The target is the HTH CENPB-type domain of Tigger transposable element-derived protein 5 from Bos taurus.

Target sequence: QRKKMRLANEEEIDRAVYSWFLALRQHGVPLSGPLIQAQAEAFARQIYGPECTFKASHGWFWRWQKRHGISSQR

Starting minibinder sequence: MSRMERVARKVLREEEGSDDLEVLMYREDEYPTRLLFRHRGAVVFLIKDKRVKRYAIGYLNLSEETARRILEELNAQ

Computed backbone of the complex, before any changes:
């Protein structure tokens, strides 16, 4: 019987990135799209392990912004 | 003092020679436990994901080794 494996879950990564984003922005730390994408991939590796295949593509980033009502402008 | 803050200070002392740490935000509510702090020119965010019960770290201007040590020690328990 196959044991339950921990697979990358975009929802978990999304939530971690959003929590991080809000905290930093609330304290005036500037954040760029590339930084957000890099952080998402770092969180994925930290949570799911170095073999995690999650990619913070431009498509993922665009969807993430839409989901959270984040403007792509300043 | 939270465990996140205690571990962060310990590792900063060992790796950087200073445990100077300004807590900017700490939350223990129904959301994942979160700590945001400043250490000299570094900004560091720690989160404990309740579902997978592991920590994650986001940082600016902190060495990778120091960040890895903080995360490693938090996850050791």
């Amino acid at each position: 019987q196959r044991k339950k494996m921990r697979l990358a879950n975009e929802e978990e990564i999304d939530r971690a990135v959003y929590s991080w984003f809000l905290a930093l922005r609330q304290h005036g730390v500037p954040l760029s799209g590339p930084l957000i994408q890099a952080q998402a991939e770092a969180f994925a590796r930290q949570i799911y392990g170095p073999e995690c295949t999650f990619k913070a593509s431009h498509g993922w980033f665009w969807r993430w912004q839409k989901r959270h009502g984040i403007s792509s402008q300043r | 003092m939270s465990r996140m803050e205690r571990v962060a200070r310990k590792v900063l002392r060992e790796e950087e020679g200073s445990d100077d740490l300004e807590v900017l935000m700490y939350r223990e509510d129904e959301y994942p436990t979160r700590l945001l702090f400043r250490h000299r020119g570094a900004v560091v965010f720690l989160i404990k994901d309740k579902r997978v019960k592991r920590y994650a770290i986001g940082y600016l201007n902190l060495s990778e080794e120091t960040a890895r040590r903080i995360l490693e020690e938090l996850n050791a328990q």

All structures and binding effects described here are computed predictions, and none has been measured.

The first variant makes the substitution Ile57Leu in the binder's fourth strand, where Ile57 forms a backbone hydrogen bond to target Gln46. It is far less likely to bind, by the model, so the starting design remains the baseline. The backbone bond survives, while binder Arg51 loses its salt bridge to target Glu12 and binder Tyr31 engages that glutamate. The contacts offer no clear explanation, though β-branched isoleucine may support the strand better.

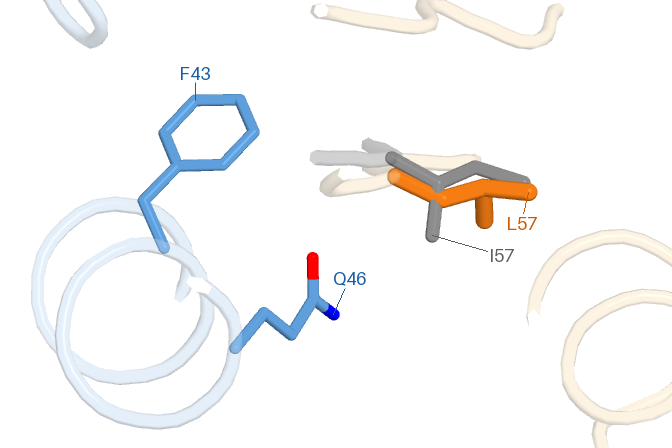
Ile57Leu near target Phe43 and Gln46, with the old side chain gray, the new one orange and target residues blue. Only one of the repeated predictions is pictured each time, with dashes for its possible hydrogen bonds; the discussion ignores those that don't recur across predictions.

The next variant combines Val43Leu in the third strand with Gly58Trp in the fourth. Val43 rests against target Val29, and Gly58 only grazes target Trp20, Gln39 and Phe43. The pair is computed to be favorable and enters the baseline. Leu43 makes little contact, whereas Trp58 lies against target Trp20, Leu24, Val29, Gln39 and Phe43. The broad indole plausibly covers this largely hydrophobic patch, but the gain cannot be assigned to either substitution alone.

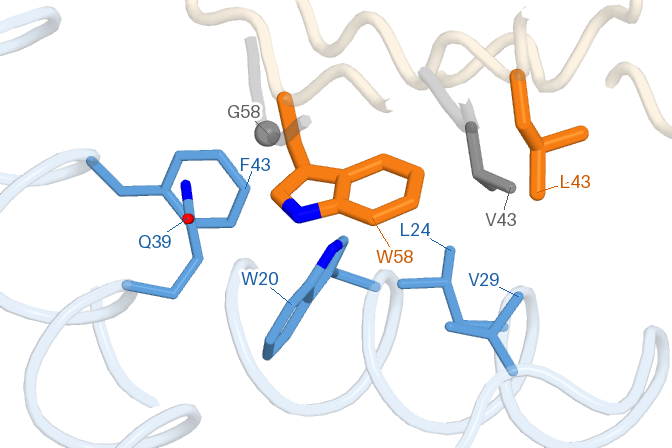
Gly58Trp and Val43Leu with target Trp20, Leu24, Val29, Gln39 and Phe43.

Val52Tyr and Trp58Leu change a loop valine that skims target Ile47 and Tyr48, and the tryptophan over the hydrophobic patch. This variant is predicted to be damaging and is set aside. Tyr52 reaches target Met5, Arg6 and Tyr48, hydrogen bonding to the Met5 backbone, while Leu58 gives up target Leu24 and Val29. Either a poorer fit at the patch or the altered loop could be responsible.

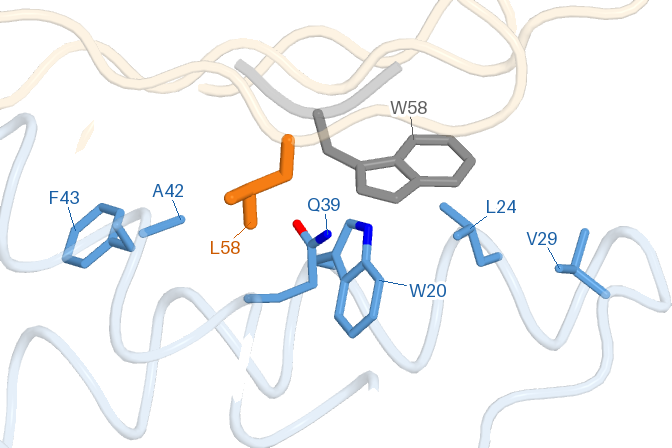
Trp58Leu facing target Trp20, Leu24, Val29, Gln39 and Phe43.

In the second strand, Leu36Phe replaces a leucine that touches target Ala23 and His27. The substitution is predicted to be advantageous and is carried forward. Phe36 keeps both partners and adds target Leu24, and nearby binder Arg34 gains a hydrogen bond to target Ser19. The flat ring probably fits this helical surface better than leucine does.

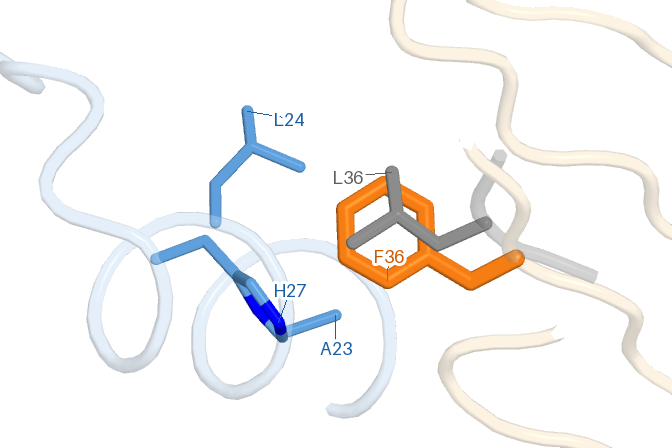
Leu36Phe beside target Ala23, Leu24 and His27.

Pro32Met alters a loop proline lying on target Ala16, and its companion Arg54Phe alters a fourth-strand arginine that touches target Ile47 and hydrogen bonds to the backbone of target Gln46. Together they are computed to be strongly unfavorable, and neither is kept. Met32 contacts target Arg15 instead, and neighboring binder Tyr31 lets go of target Glu12. Phe54 still meets target Ile47, but its side chain cannot donate a hydrogen bond. A looser loop and the missing bond may both contribute.

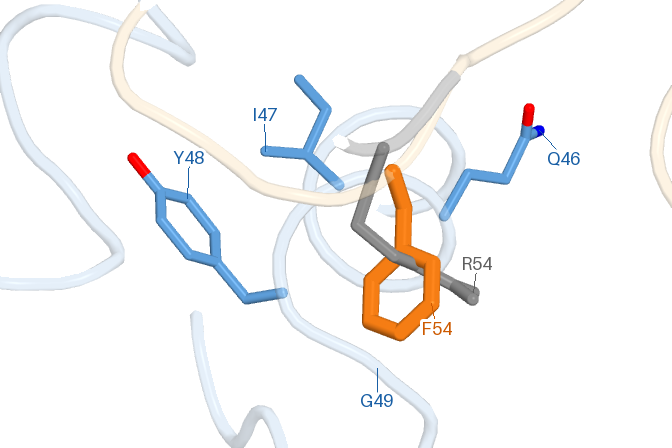
Arg54Phe near target Gln46, Ile47 and Tyr48.

Phe36Leu removes the ring from target Ala23, Leu24 and His27, while Leu43Pro replaces a leucine that just brushes target Val29. By the model, this combination is much less likely to bind, and the baseline stands. Leu36 loses target Leu24, and Pro43 stays peripheral. Besides the reversal of an earlier gain, proline may disturb the third strand, since it lacks the backbone NH used in strand pairing.

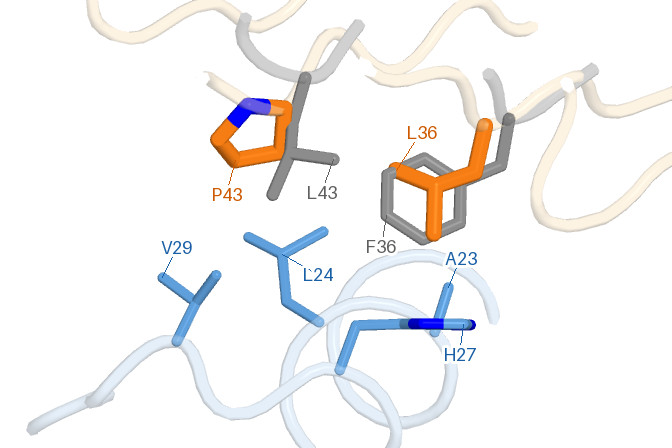
Phe36Leu and Leu43Pro with target Ala23, Leu24, His27 and Val29.

Leu60Ile reshapes a fourth-strand side chain that leans on target Val29. It is computed to be unfavorable, so leucine stays. Ile60 has no consistent contact with the target, and the hydrogen bonds from binder Tyr31 to target Glu12 and from binder Arg54 to target Gln46 disappear. Branching closer to the backbone may reduce the side chain's reach.

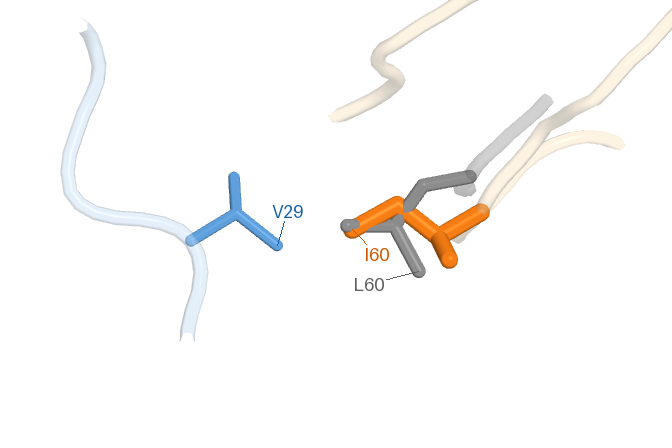
Leu60Ile and target Val29.

Arg34Pro replaces a second-strand arginine that both touches and hydrogen bonds to target Ser19. The variant is slightly more likely to bind, by the model, and becomes the baseline. Pro34 sits against Ser19 without the hydrogen bond, while binder Met25 picks up target Ala23 and binder Phe45 picks up target Phe43. A compact, rigid residue may let the surrounding surfaces settle together.

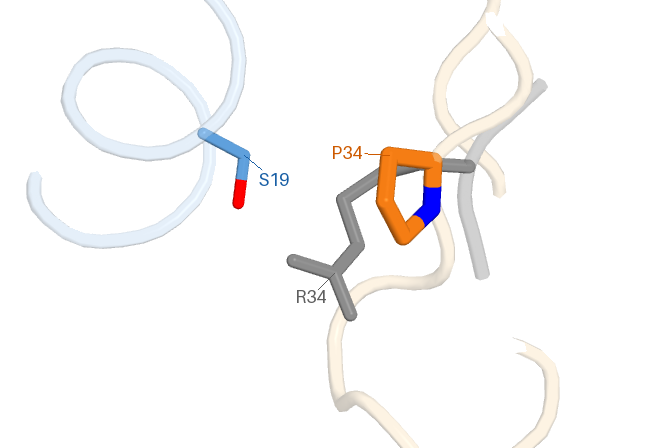
Arg34Pro next to target Ser19.

Ala56Gly removes a fourth-strand methyl group nestled among target Phe43, Gln46 and Ile47. The loss is predicted to be tolerated, with no real gain, and the baseline keeps alanine. Gly56 scarcely reaches those residues, but new contacts, including a hydrogen bond from binder Asp49 to target Tyr48, may compensate.

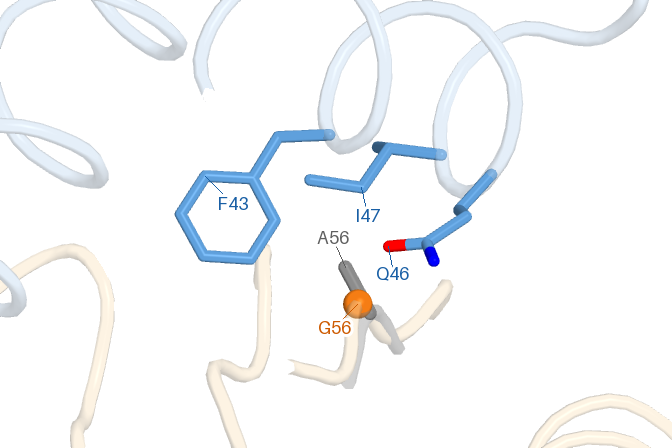
Ala56Gly opposite target Phe43, Gln46 and Ile47.

Asp49Met comes paired with Trp58Val. In the third strand, Asp49 touches target Ile47 and lies near the similarly charged target Glu12, while Trp58 covers target Trp20, Leu24, Gln39 and Phe43. The pair is predicted to be damaging and is dropped. Met49 removes the charge repulsion and contacts target Glu12, Ala16 and Ile47, but Val58 misses target Leu24, and binder Arg54 releases target Gln46 and Ile47. These losses may outweigh any electrostatic relief.

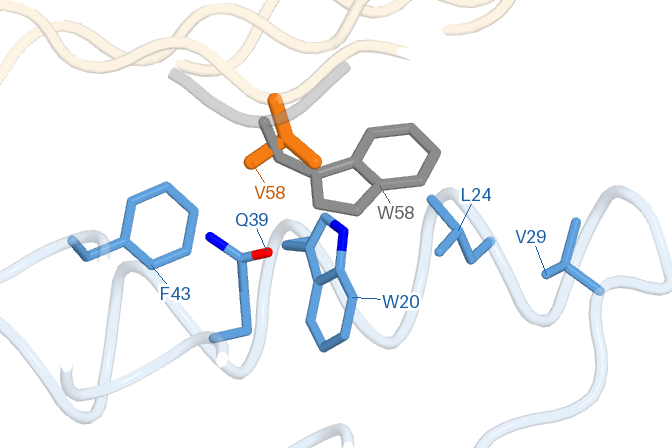
Trp58Val with target Trp20, Leu24, Gln39 and Phe43.

Trp58Ile changes only the tryptophan on that same patch. It is computed to be highly unfavorable, and Trp58 is retained. Ile58 keeps target Trp20, Gln39 and Phe43 but loses Leu24, and binder Arg54 again loses its backbone partner, target Gln46. A β-branched side chain may sit awkwardly where the flat indole fits, shifting neighboring contacts.

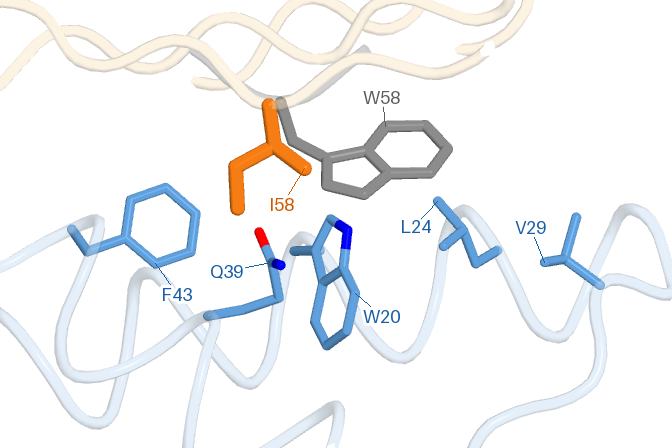
Trp58Ile facing target Trp20, Leu24, Gln39 and Phe43.

Another variant joins Tyr31Glu to Trp58Gly, which takes the indole off the patch. Tyr31, in a loop, lies against target Glu12, hydrogen bonds to it, and makes a backbone hydrogen bond to target Arg15. The model rates this variant less likely to bind, leaving the baseline unchanged. Glu31 preserves the backbone bond but puts a negative charge beside Glu12, and Gly58 hardly meets the target. Repulsion and lost packing are both plausible causes.

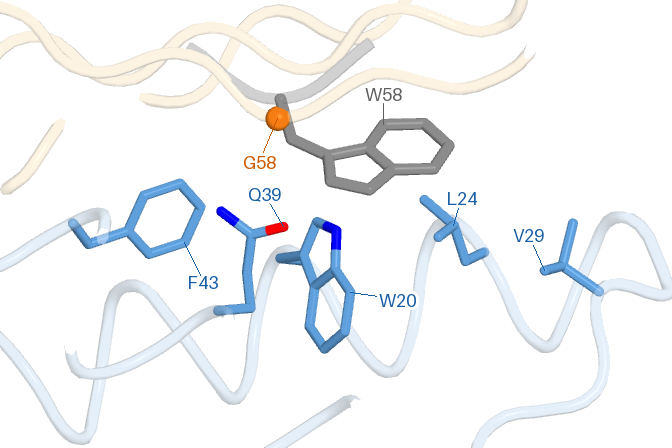
Trp58Gly near target Trp20, Leu24, Gln39 and Phe43.

Arg51Lys exchanges a loop residue that touches target Glu12 and forms a salt bridge with it. The computed effect is neutral, and arginine stays. Lys51 preserves both interactions, although it also approaches the positive target Arg15. Either cationic side chain appears able to serve here.

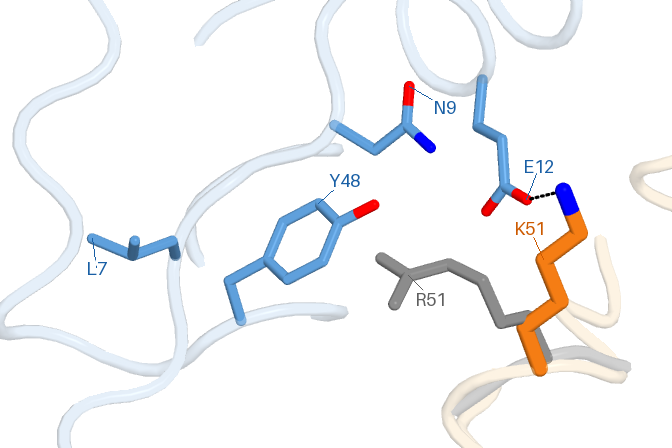
Arg51Lys with target Leu7, Asn9, Glu12 and Tyr48.

Ala56Leu enlarges the side chain that meets target Phe43, Gln46 and Ile47. By the model, the variant is about as likely to bind as the baseline, and it is not adopted. Leu56 contacts the same residues. Taken with the glycine result, this suggests a position fairly insensitive to size.

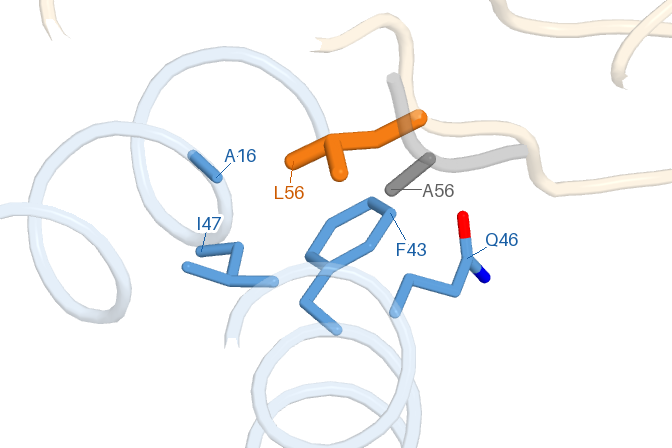
Ala56Leu among target Ala16, Phe43, Gln46 and Ile47.

Trp58Gly now appears by itself, removing the side chain that spans target Trp20, Leu24, Gln39 and Phe43. It is predicted to be tolerated, with little change, and the baseline keeps Trp58. Gly58 makes only faint contact, but binder Leu60 reaches target Val29 and binder Arg51 hydrogen bonds to the backbone of target Leu7. The interface may adjust to an empty space more easily than to an ill-fitting isoleucine. This also cautions against crediting tryptophan alone for the earlier gain with Val43Leu.

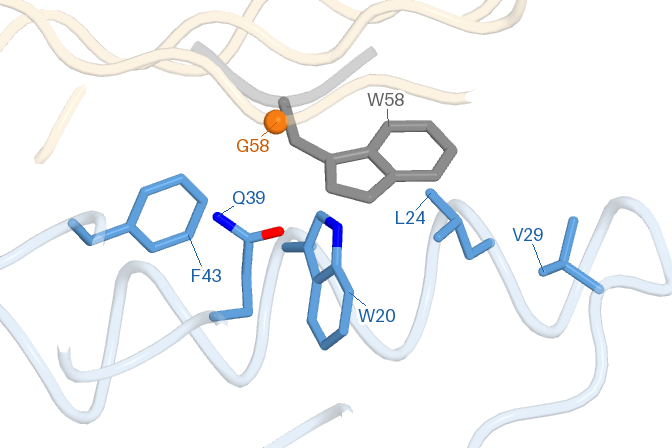
Trp58Gly opposite target Trp20, Leu24, Val29, Gln39 and Phe43.

Met25Ala with Trp58Gly repeats that removal and also shortens a first-strand methionine resting on target Leu22 and Ala23. The combination is computed to be unfavorable and is discarded. Ala25 makes no lasting target contact, Gly58 only skims the patch, and binder Phe36 and Phe45 lose target Leu24 and Phe43, respectively. Because Trp58Gly alone is neutral, Met25 probably matters, at least when the tryptophan is absent.

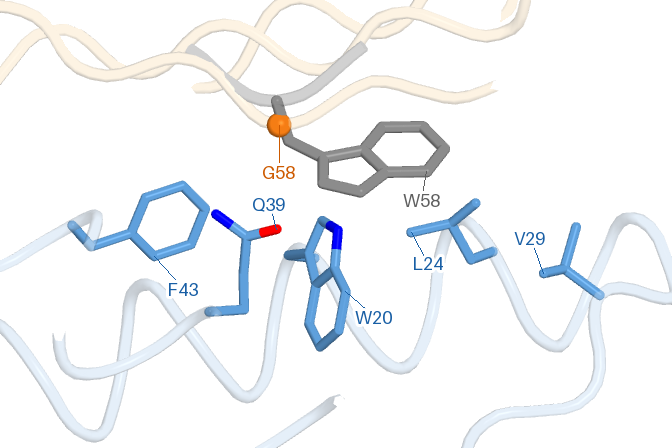
Trp58Gly beside target Trp20, Leu24, Gln39 and Phe43.

Phe36Val shrinks the residue lying across target Ala23, Leu24 and His27. The substitution is predicted to be tolerated but brings no advantage, so Phe36 remains. Val36 reaches only Ala23, while binder Arg38 hydrogen bonds to target His27 and binder Leu43 moves against it. These neighbors may make up for the ring, so size alone does not explain this position.

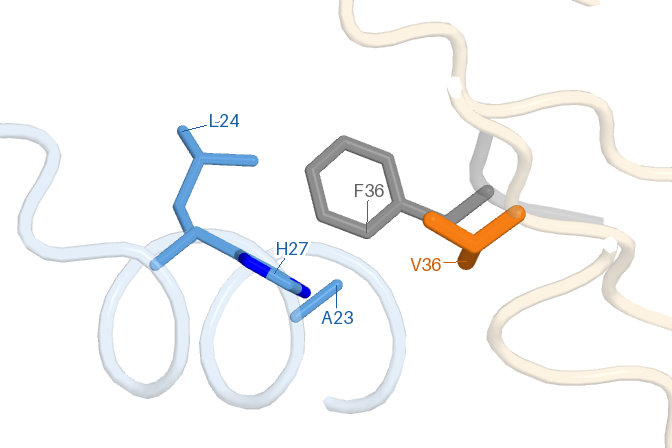
Phe36Val near target Ala23, Leu24 and His27.

The best design overall carries Arg34Pro, Leu36Phe, Val43Leu and Gly58Trp. By the model, it is far more likely to bind than the starting design, and its interface is predicted with confidence.

Final sequence: MSRMERVARKVLREEEGSDDLEVLMYREDEYPTPLFFRHRGALVFLIKDKRVKRYAIWYLNLSEETARRILEELNAQ

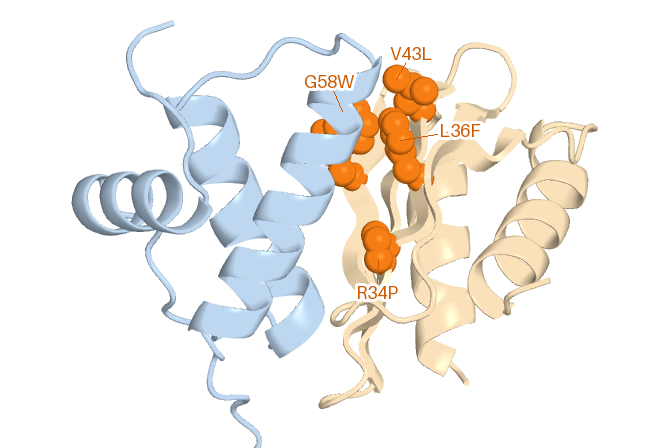
The whole final complex, with the target pale blue, the binder pale orange and side chains that differ from the start as orange spheres.

The predictions favor a binder that lays nonpolar strand residues across the target's helices. Binder Met25, Phe36 and Phe45 surround target Ala23, with Phe45 extending to target Trp20 and Phe43, although position 45 is never varied. Phenylalanine is preferred to leucine at binder position 36, yet valine is accommodated, and proline has a slight edge over arginine at 34. At 58, tryptophan covers the hydrophobic patch and glycine does about as well. Position 56 accepts glycine, alanine or leucine.

Around this center, the favored designs meet target Glu12 with binder Tyr31 and a positive residue at 51, and hold target Gln46 through binder Arg54 and the backbone of Ile57. The predictions argue against leucine at binder position 57 and isoleucine at 58 or 60. With less certainty, because these substitutions come in pairs, they also discourage leucine or valine at 58, proline at 43, a negative charge at 31, shortening Met25, and replacing Pro32 and Arg54 together.